The target was mitochondrial succinate dehydrogenase assembly factor 2 from ticks (Ixodoidea), or possibly one domain of it: MLENDLVLSTFAAKYLDKFTEDQLLQYDRLINLPSNDWDIYYWATGARETPDEFENEVMALLREHVRNDDRETRYKQPDLP

The starting binder was an antibody Fv, numbered here sequentially along each chain: VH: QVQLLESGAVLARPGTSVKISCKASGFTNTSLLIHWVKQRPGQGLEWIGGNMDFDGKIMYDPKFQGRVTITADTSTSTVFMELSSLRSEDTAVYYCARLSNNRFKYWGQGTLVTVSS VL: DIQMTQSPSSLSASVGDRVTITCKASQDIYDYLSWYQQKPEKAPKSLIYYADKLQDGVPSRFSGSGSGTDYTLTISSLQPEDFATYYCLQADLTTATFGGGTKVEIK

The site combined helices and loops of the target. An acidic stretch carried E49, D52, E53, E55 and E57, the helical residues beyond it included R63, E64, R67 and R71, and Y15, K18, F19 and L61 offered a largely nonpolar patch. All structures and outcomes described here were computed, and none was measured. Each mutant was made from, and compared with, the best design so far, called the reference.

The heavy-chain mutation N29S left the predicted hold on the target neither tighter nor looser. In CDR-H1, asparagine had hydrogen-bonded to the backbone of target D52, whereas serine bonded to that of E55. One small polar side chain apparently served as well as another, and the reference stood.

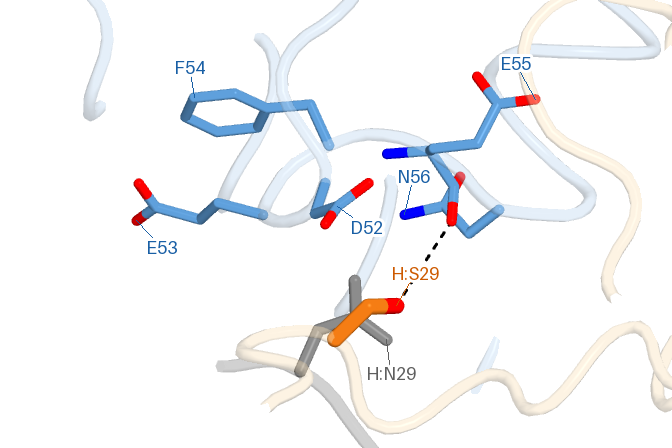
Heavy-chain N29S, with the old side chain in gray, the new one in orange and target residues D52 to N56 in blue. Throughout, dashed lines are the polar contacts of just the one model drawn; the text follows the consensus of the predictions, so the two can differ.

The predicted effect of heavy-chain F54V on binding was an improvement. The CDR-H2 phenylalanine had rested against target Y15, K18, F19 and L61, its backbone bonded to Q23, while valine lay against target D22. These contacts did not explain the gain, although a smaller side chain may have let the loop settle more easily. This mutant became the reference.

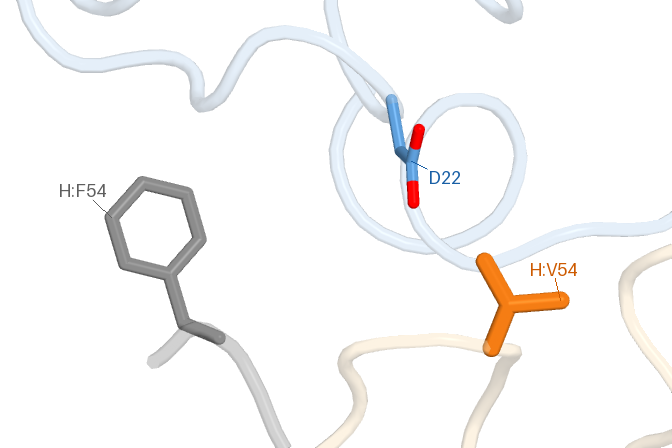
Heavy-chain F54V beside target D22, with the old binder laid onto the new pose.

Modelled engagement of the target by the light-chain L93K mutant waned. The CDR-L3 leucine had packed against target E57 and A60, and lysine instead formed a salt bridge with E64. The ion pair probably did not repay the lost packing and the cost of stripping water from a charge. Leucine was kept.

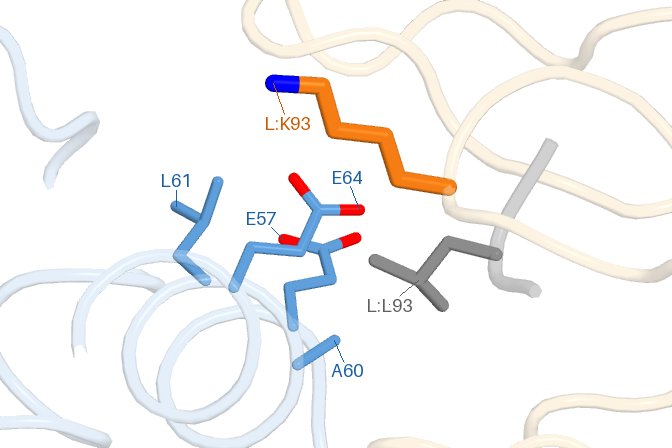
Light-chain L93K with target E57, A60, L61 and E64.

Light-chain Y30L and Y50D together loosened the predicted hold and were discarded. Y30 in CDR-L1 had lain against target R67, while Y50 in CDR-L2 had covered target G46 and hydrogen-bonded to R63. The mutant could not be placed reliably, and the loss could not be divided between its mutations.

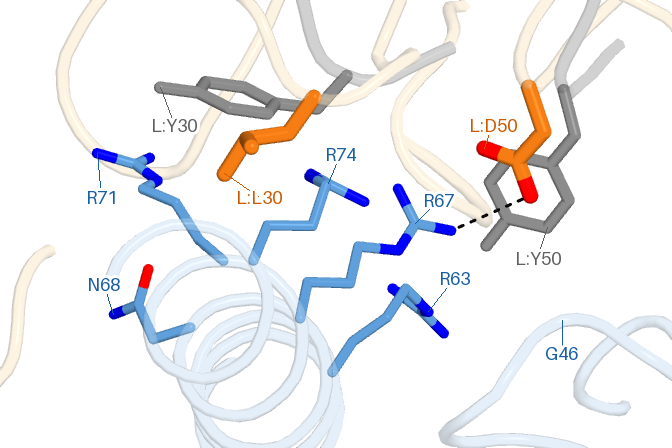
Light-chain Y30L and Y50D with target G46, R63, R67 and R71.

The computed effect of light-chain Y50D alone was a large reduction in binding. Aspartate might in principle have paired with target R63, but no dependable pose emerged. It was probably too short to replace the ring over target G46, and it brought negative charge toward the acidic stretch.

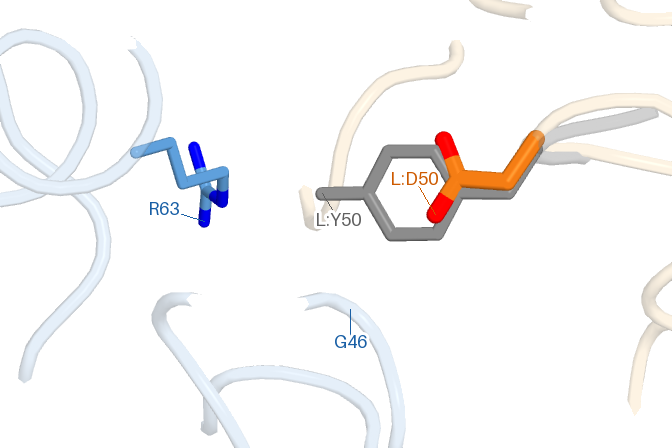
Light-chain Y50D laid onto the earlier pose, with target G46 and R63.

Predicted engagement by the light-chain Y50W mutant persisted essentially unchanged. Tryptophan gave up the hydrogen bond to target R63 but spread over G46, R48, E49 and R63. Broader aromatic packing seemed to compensate for the missing hydroxyl. With nothing gained, tyrosine remained.

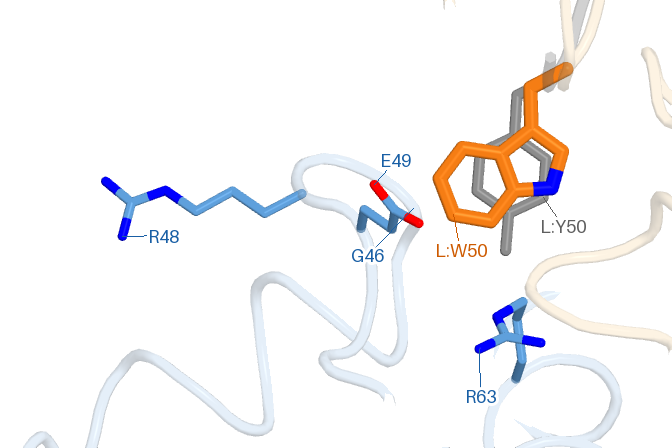
Light-chain Y50W with target G46, R48, E49 and R63.

Heavy-chain D55Y made the predicted hold far looser. This CDR-H2 aspartate had only grazed target T20 and D22, and the mutant had no trustworthy pose, so the contacts offered little explanation. A bulky ring may have crowded the interface or altered the loop.

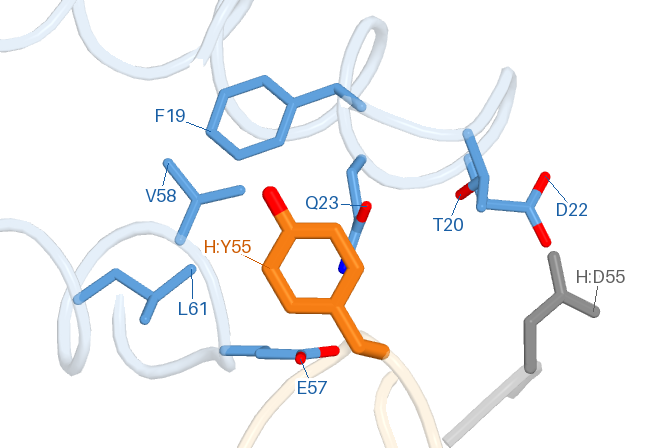
Heavy-chain D55Y laid onto the earlier pose, near target F19, T20, D22 and Q23.

The effect of heavy-chain S100E with R103S, judged against the reference, was a large reduction in predicted binding. In CDR-H3, S100 had brushed target E49, D52 and E55, and R103 had formed a salt bridge with E49. No reliable pose was found. Adding an acid and removing a base plausibly mismatched this acidic surface, though the pair did not separate the two effects.

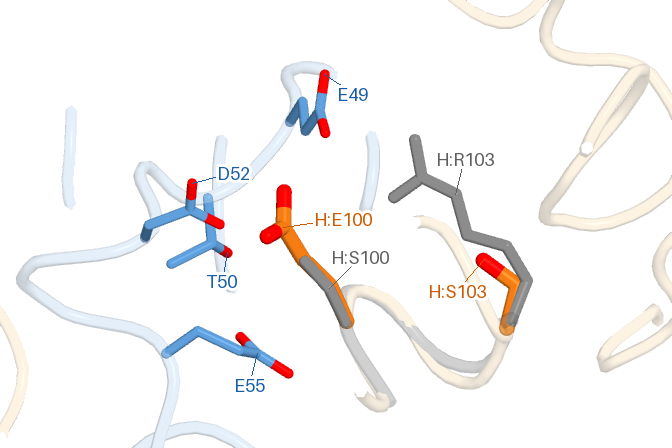
Heavy-chain S100E and R103S laid onto the earlier pose, with target E49, T50, D52 and E55.

With heavy-chain V54F and light-chain Y30S, modelled engagement declined. The restored phenylalanine exchanged target D22 for Y15 and L61, while serine still touched target R67, as tyrosine had. Heavy-chain N51 also gained a hydrogen bond to target E57. The decline agreed with the earlier preference for valine, but removal of the light-chain ring could equally have contributed. Neither mutation was kept.

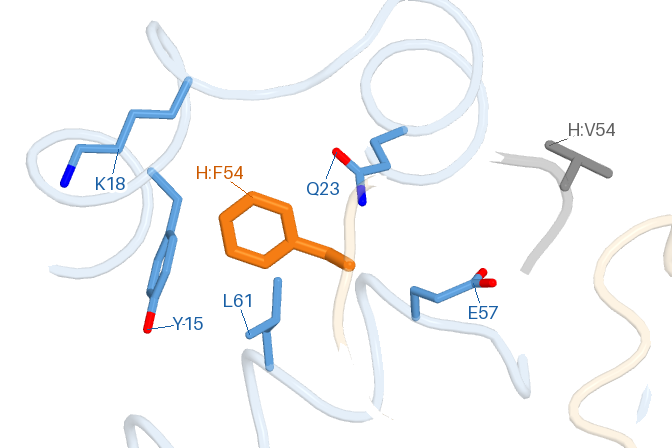
Heavy-chain V54F with target Y15, K18, E57 and L61, the old binder laid onto the new pose.

Heavy-chain T28P and L33M together tightened the predicted hold. In CDR-H1, threonine had scarcely reached target E53, whereas proline packed against D52 and E53. Methionine lay along target N56 and E57, where leucine had met E55 and N56. Heavy-chain S31 gained a hydrogen bond to target E57, and heavy-chain V54 reached target K18 and F19. Proline may have stiffened the loop and flexible methionine may have fitted more closely, but neither could be credited alone. Both entered the reference.

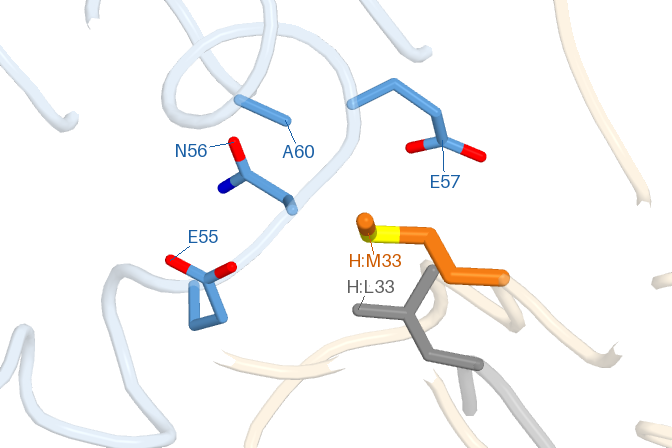
Heavy-chain L33M with target E55, N56, E57 and A60.

The computed effect of heavy-chain P28S with S100R was a steep reduction in binding. The mutations removed the proline lying against target D52 and E53 and put a long cation where serine had skirted target D52 and E55. Arginine suited the local charge but may have lacked room. With two mutations and an uncertain pose, the cause remained open.

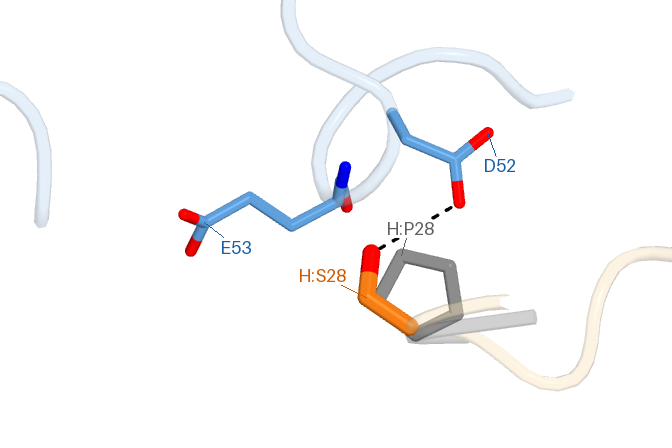
Heavy-chain P28S with target D52 and E53.

With heavy-chain M33L and light-chain Y30D, predicted engagement waned sharply. Methionine had contacted target N56 and E57, and tyrosine had by now covered both target R67 and R71. The mutant could not be positioned with confidence. Aspartate complemented the arginines in charge but offered no flat face for packing, which may have mattered, as may the return to leucine.

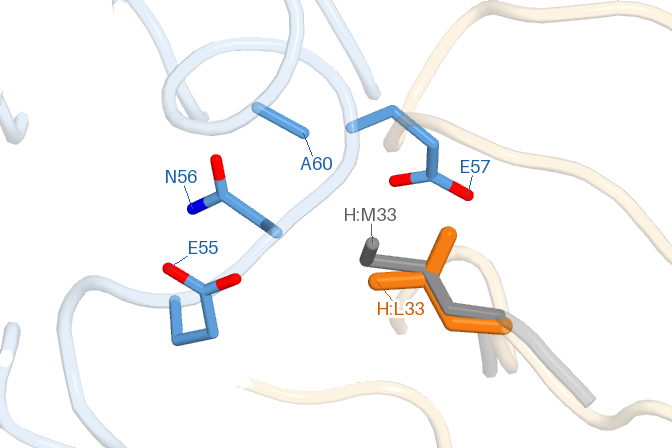
Heavy-chain M33L laid onto the earlier pose, with target E55, N56, E57 and A60.

Heavy-chain S100K alone left the predicted hold far looser. Serine had made only glancing contact with target D52 and E55, and lysine yielded no credible pose despite its complementary charge. Every mutant with a long charged residue here, of either sign, had fared badly. This suggested limited space, although only lysine was tested in isolation.

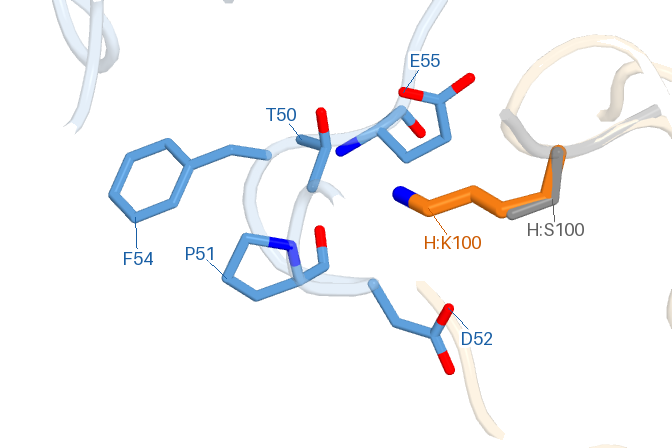
Heavy-chain S100K laid onto the earlier pose, near target T50, P51, D52 and E55.

The effect of heavy-chain R103S alone was a large reduction in modelled binding. The salt bridge to target E49 disappeared, and serine found no lasting partner. Heavy-chain K105 also lost its bridge to target D52, and light-chain K53 left target A47. The arginine thus appeared to steady other contacts along this loop, and its removal could have sufficed to explain the earlier S100E and R103S result.

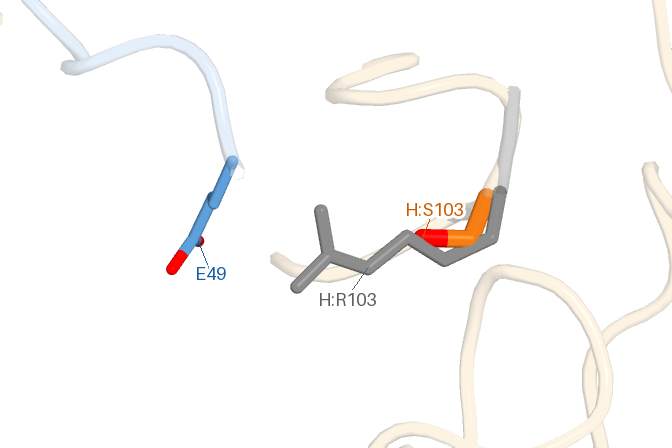
Heavy-chain R103S with target E49.

Predicted engagement by the light-chain Y50S mutant fell steeply. Tyrosine had packed against target G46 and R63 and hydrogen-bonded to the latter, whereas the serine mutant had no secure placement. Since tryptophan was tolerated and aspartate and serine were not, the position seemed to need a large aromatic surface more than a hydroxyl.

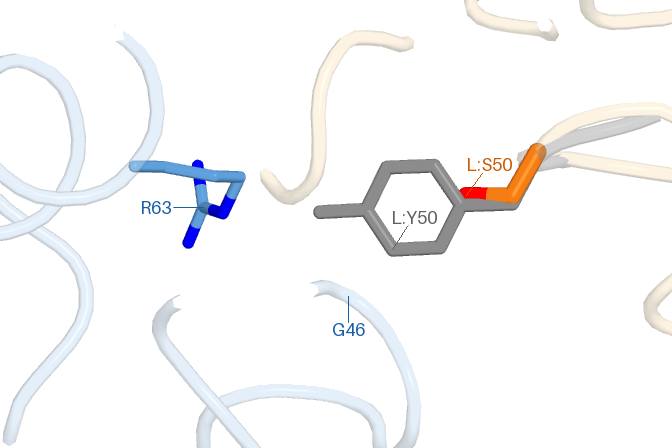
Light-chain Y50S laid onto the earlier pose, with target G46 and R63.

Heavy-chain K105H loosened the computed hold greatly. The CDR-H3 lysine had bridged target E49 and D52, but histidine, shorter and mostly uncharged at neutral pH, made no persistent contact. Packing was also lost between heavy-chain N101 and target T50, light-chain Y49 and target E49, and light-chain K53 and target A47. Reach and positive charge probably both mattered, and lysine stayed.

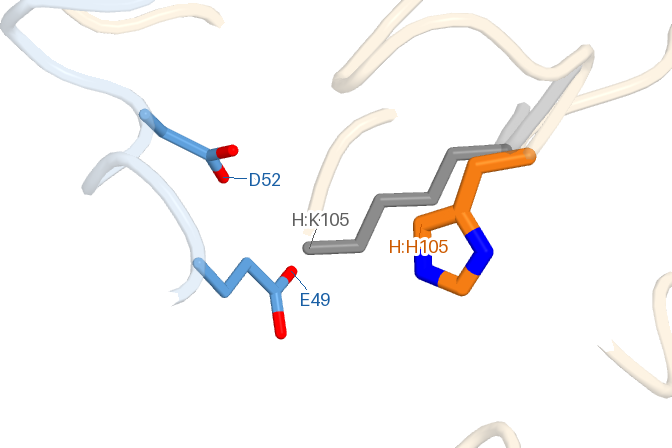
Heavy-chain K105H with target E49 and D52.

The predicted effect of light-chain Y32W on binding was an improvement. The CDR-L1 tyrosine had touched only target R67, while tryptophan extended across R63, E64 and R67. The backbone of light-chain L93 also gained a hydrogen bond to target E64. The larger ring presumably made a better platform for these long side chains, whose aliphatic stems pack well on aromatic faces. This mutant became the reference.

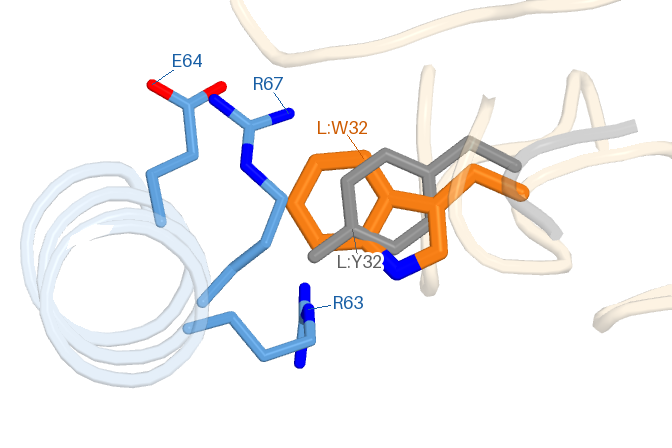
Light-chain Y32W with target R63, E64 and R67.

With heavy-chain N101K and light-chain L93K, modelled engagement weakened greatly. N101 in CDR-H3 had nestled against target E49 and T50, bonding to both the side chain and backbone of T50 and, through its own backbone, to E55. L93 had packed against target A60 and L61 besides bonding to E64. No reliable pose remained. Lysine was unlikely to reproduce the compact asparagine network, but L93K had already been unfavorable alone, so the share due to N101K was unknown.

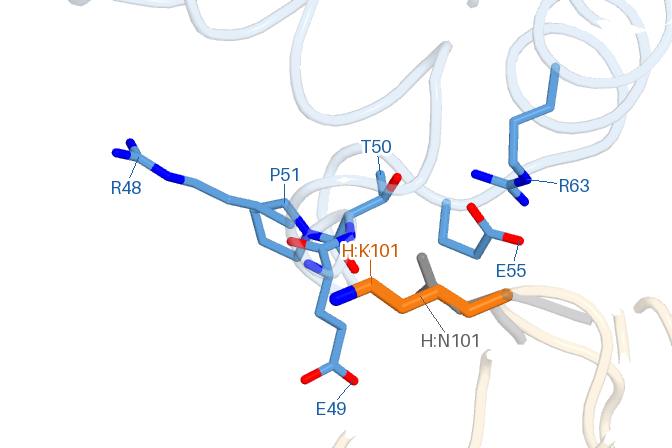
Heavy-chain N101K laid onto the earlier pose, near target E49, T50 and E55.

The best design carried heavy-chain T28P, L33M and F54V with light-chain Y32W. It was predicted to bind far better than the starting antibody, with an interface modelled at moderate confidence. Its sequence was: VH: QVQLLESGAVLARPGTSVKISCKASGFPNTSLMIHWVKQRPGQGLEWIGGNMDVDGKIMYDPKFQGRVTITADTSTSTVFMELSSLRSEDTAVYYCARLSNNRFKYWGQGTLVTVSS VL: DIQMTQSPSSLSASVGDRVTITCKASQDIYDWLSWYQQKPEKAPKSLIYYADKLQDGVPSRFSGSGSGTDYTLTISSLQPEDFATYYCLQADLTTATFGGGTKVEIK

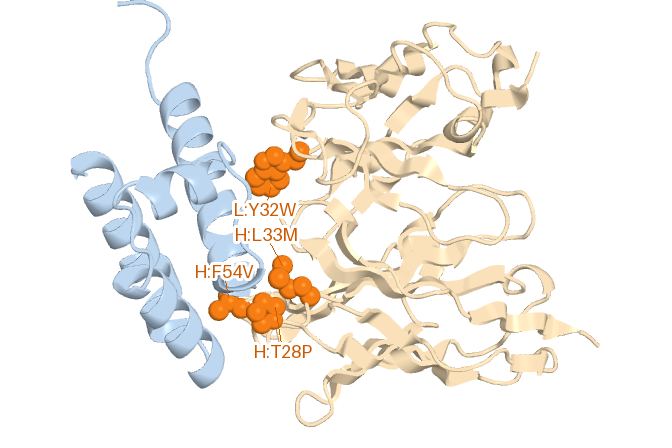
The whole final complex, with the target in pale blue, the binder in pale orange and side chains that differ from the start as orange spheres.

Against the target's acidic stretch, the predictions favored long cations at heavy-chain 103 and 105, with arginine pairing with target E49 and lysine with E49 and D52. Beside them, they favored a small serine at heavy-chain 100 and retention of the hydrogen-bonding N101. Heavy-chain P28 and M33 were favored as a pair along target D52, E53, N56 and E57. At heavy-chain 54, valine was preferred to phenylalanine and finally lay against target Y15, K18, F19 and L61.

On the light chain, the predictions favored broad packing surfaces: tryptophan at 32 across target R63, E64 and R67, tyrosine or tryptophan at 50 over target G46, and leucine at 93 against target A60 and L61. Support for light-chain Y30 was weaker, since it was never mutated alone. They argued against small residues at light-chain 50, lysine at light-chain 93, tyrosine at heavy-chain 55, long charged side chains at heavy-chain 100, and removal of either cation at heavy-chain 103 or 105. Those existing salt bridges appeared worth preserving, but no mutant that introduced a new charge improved predicted binding.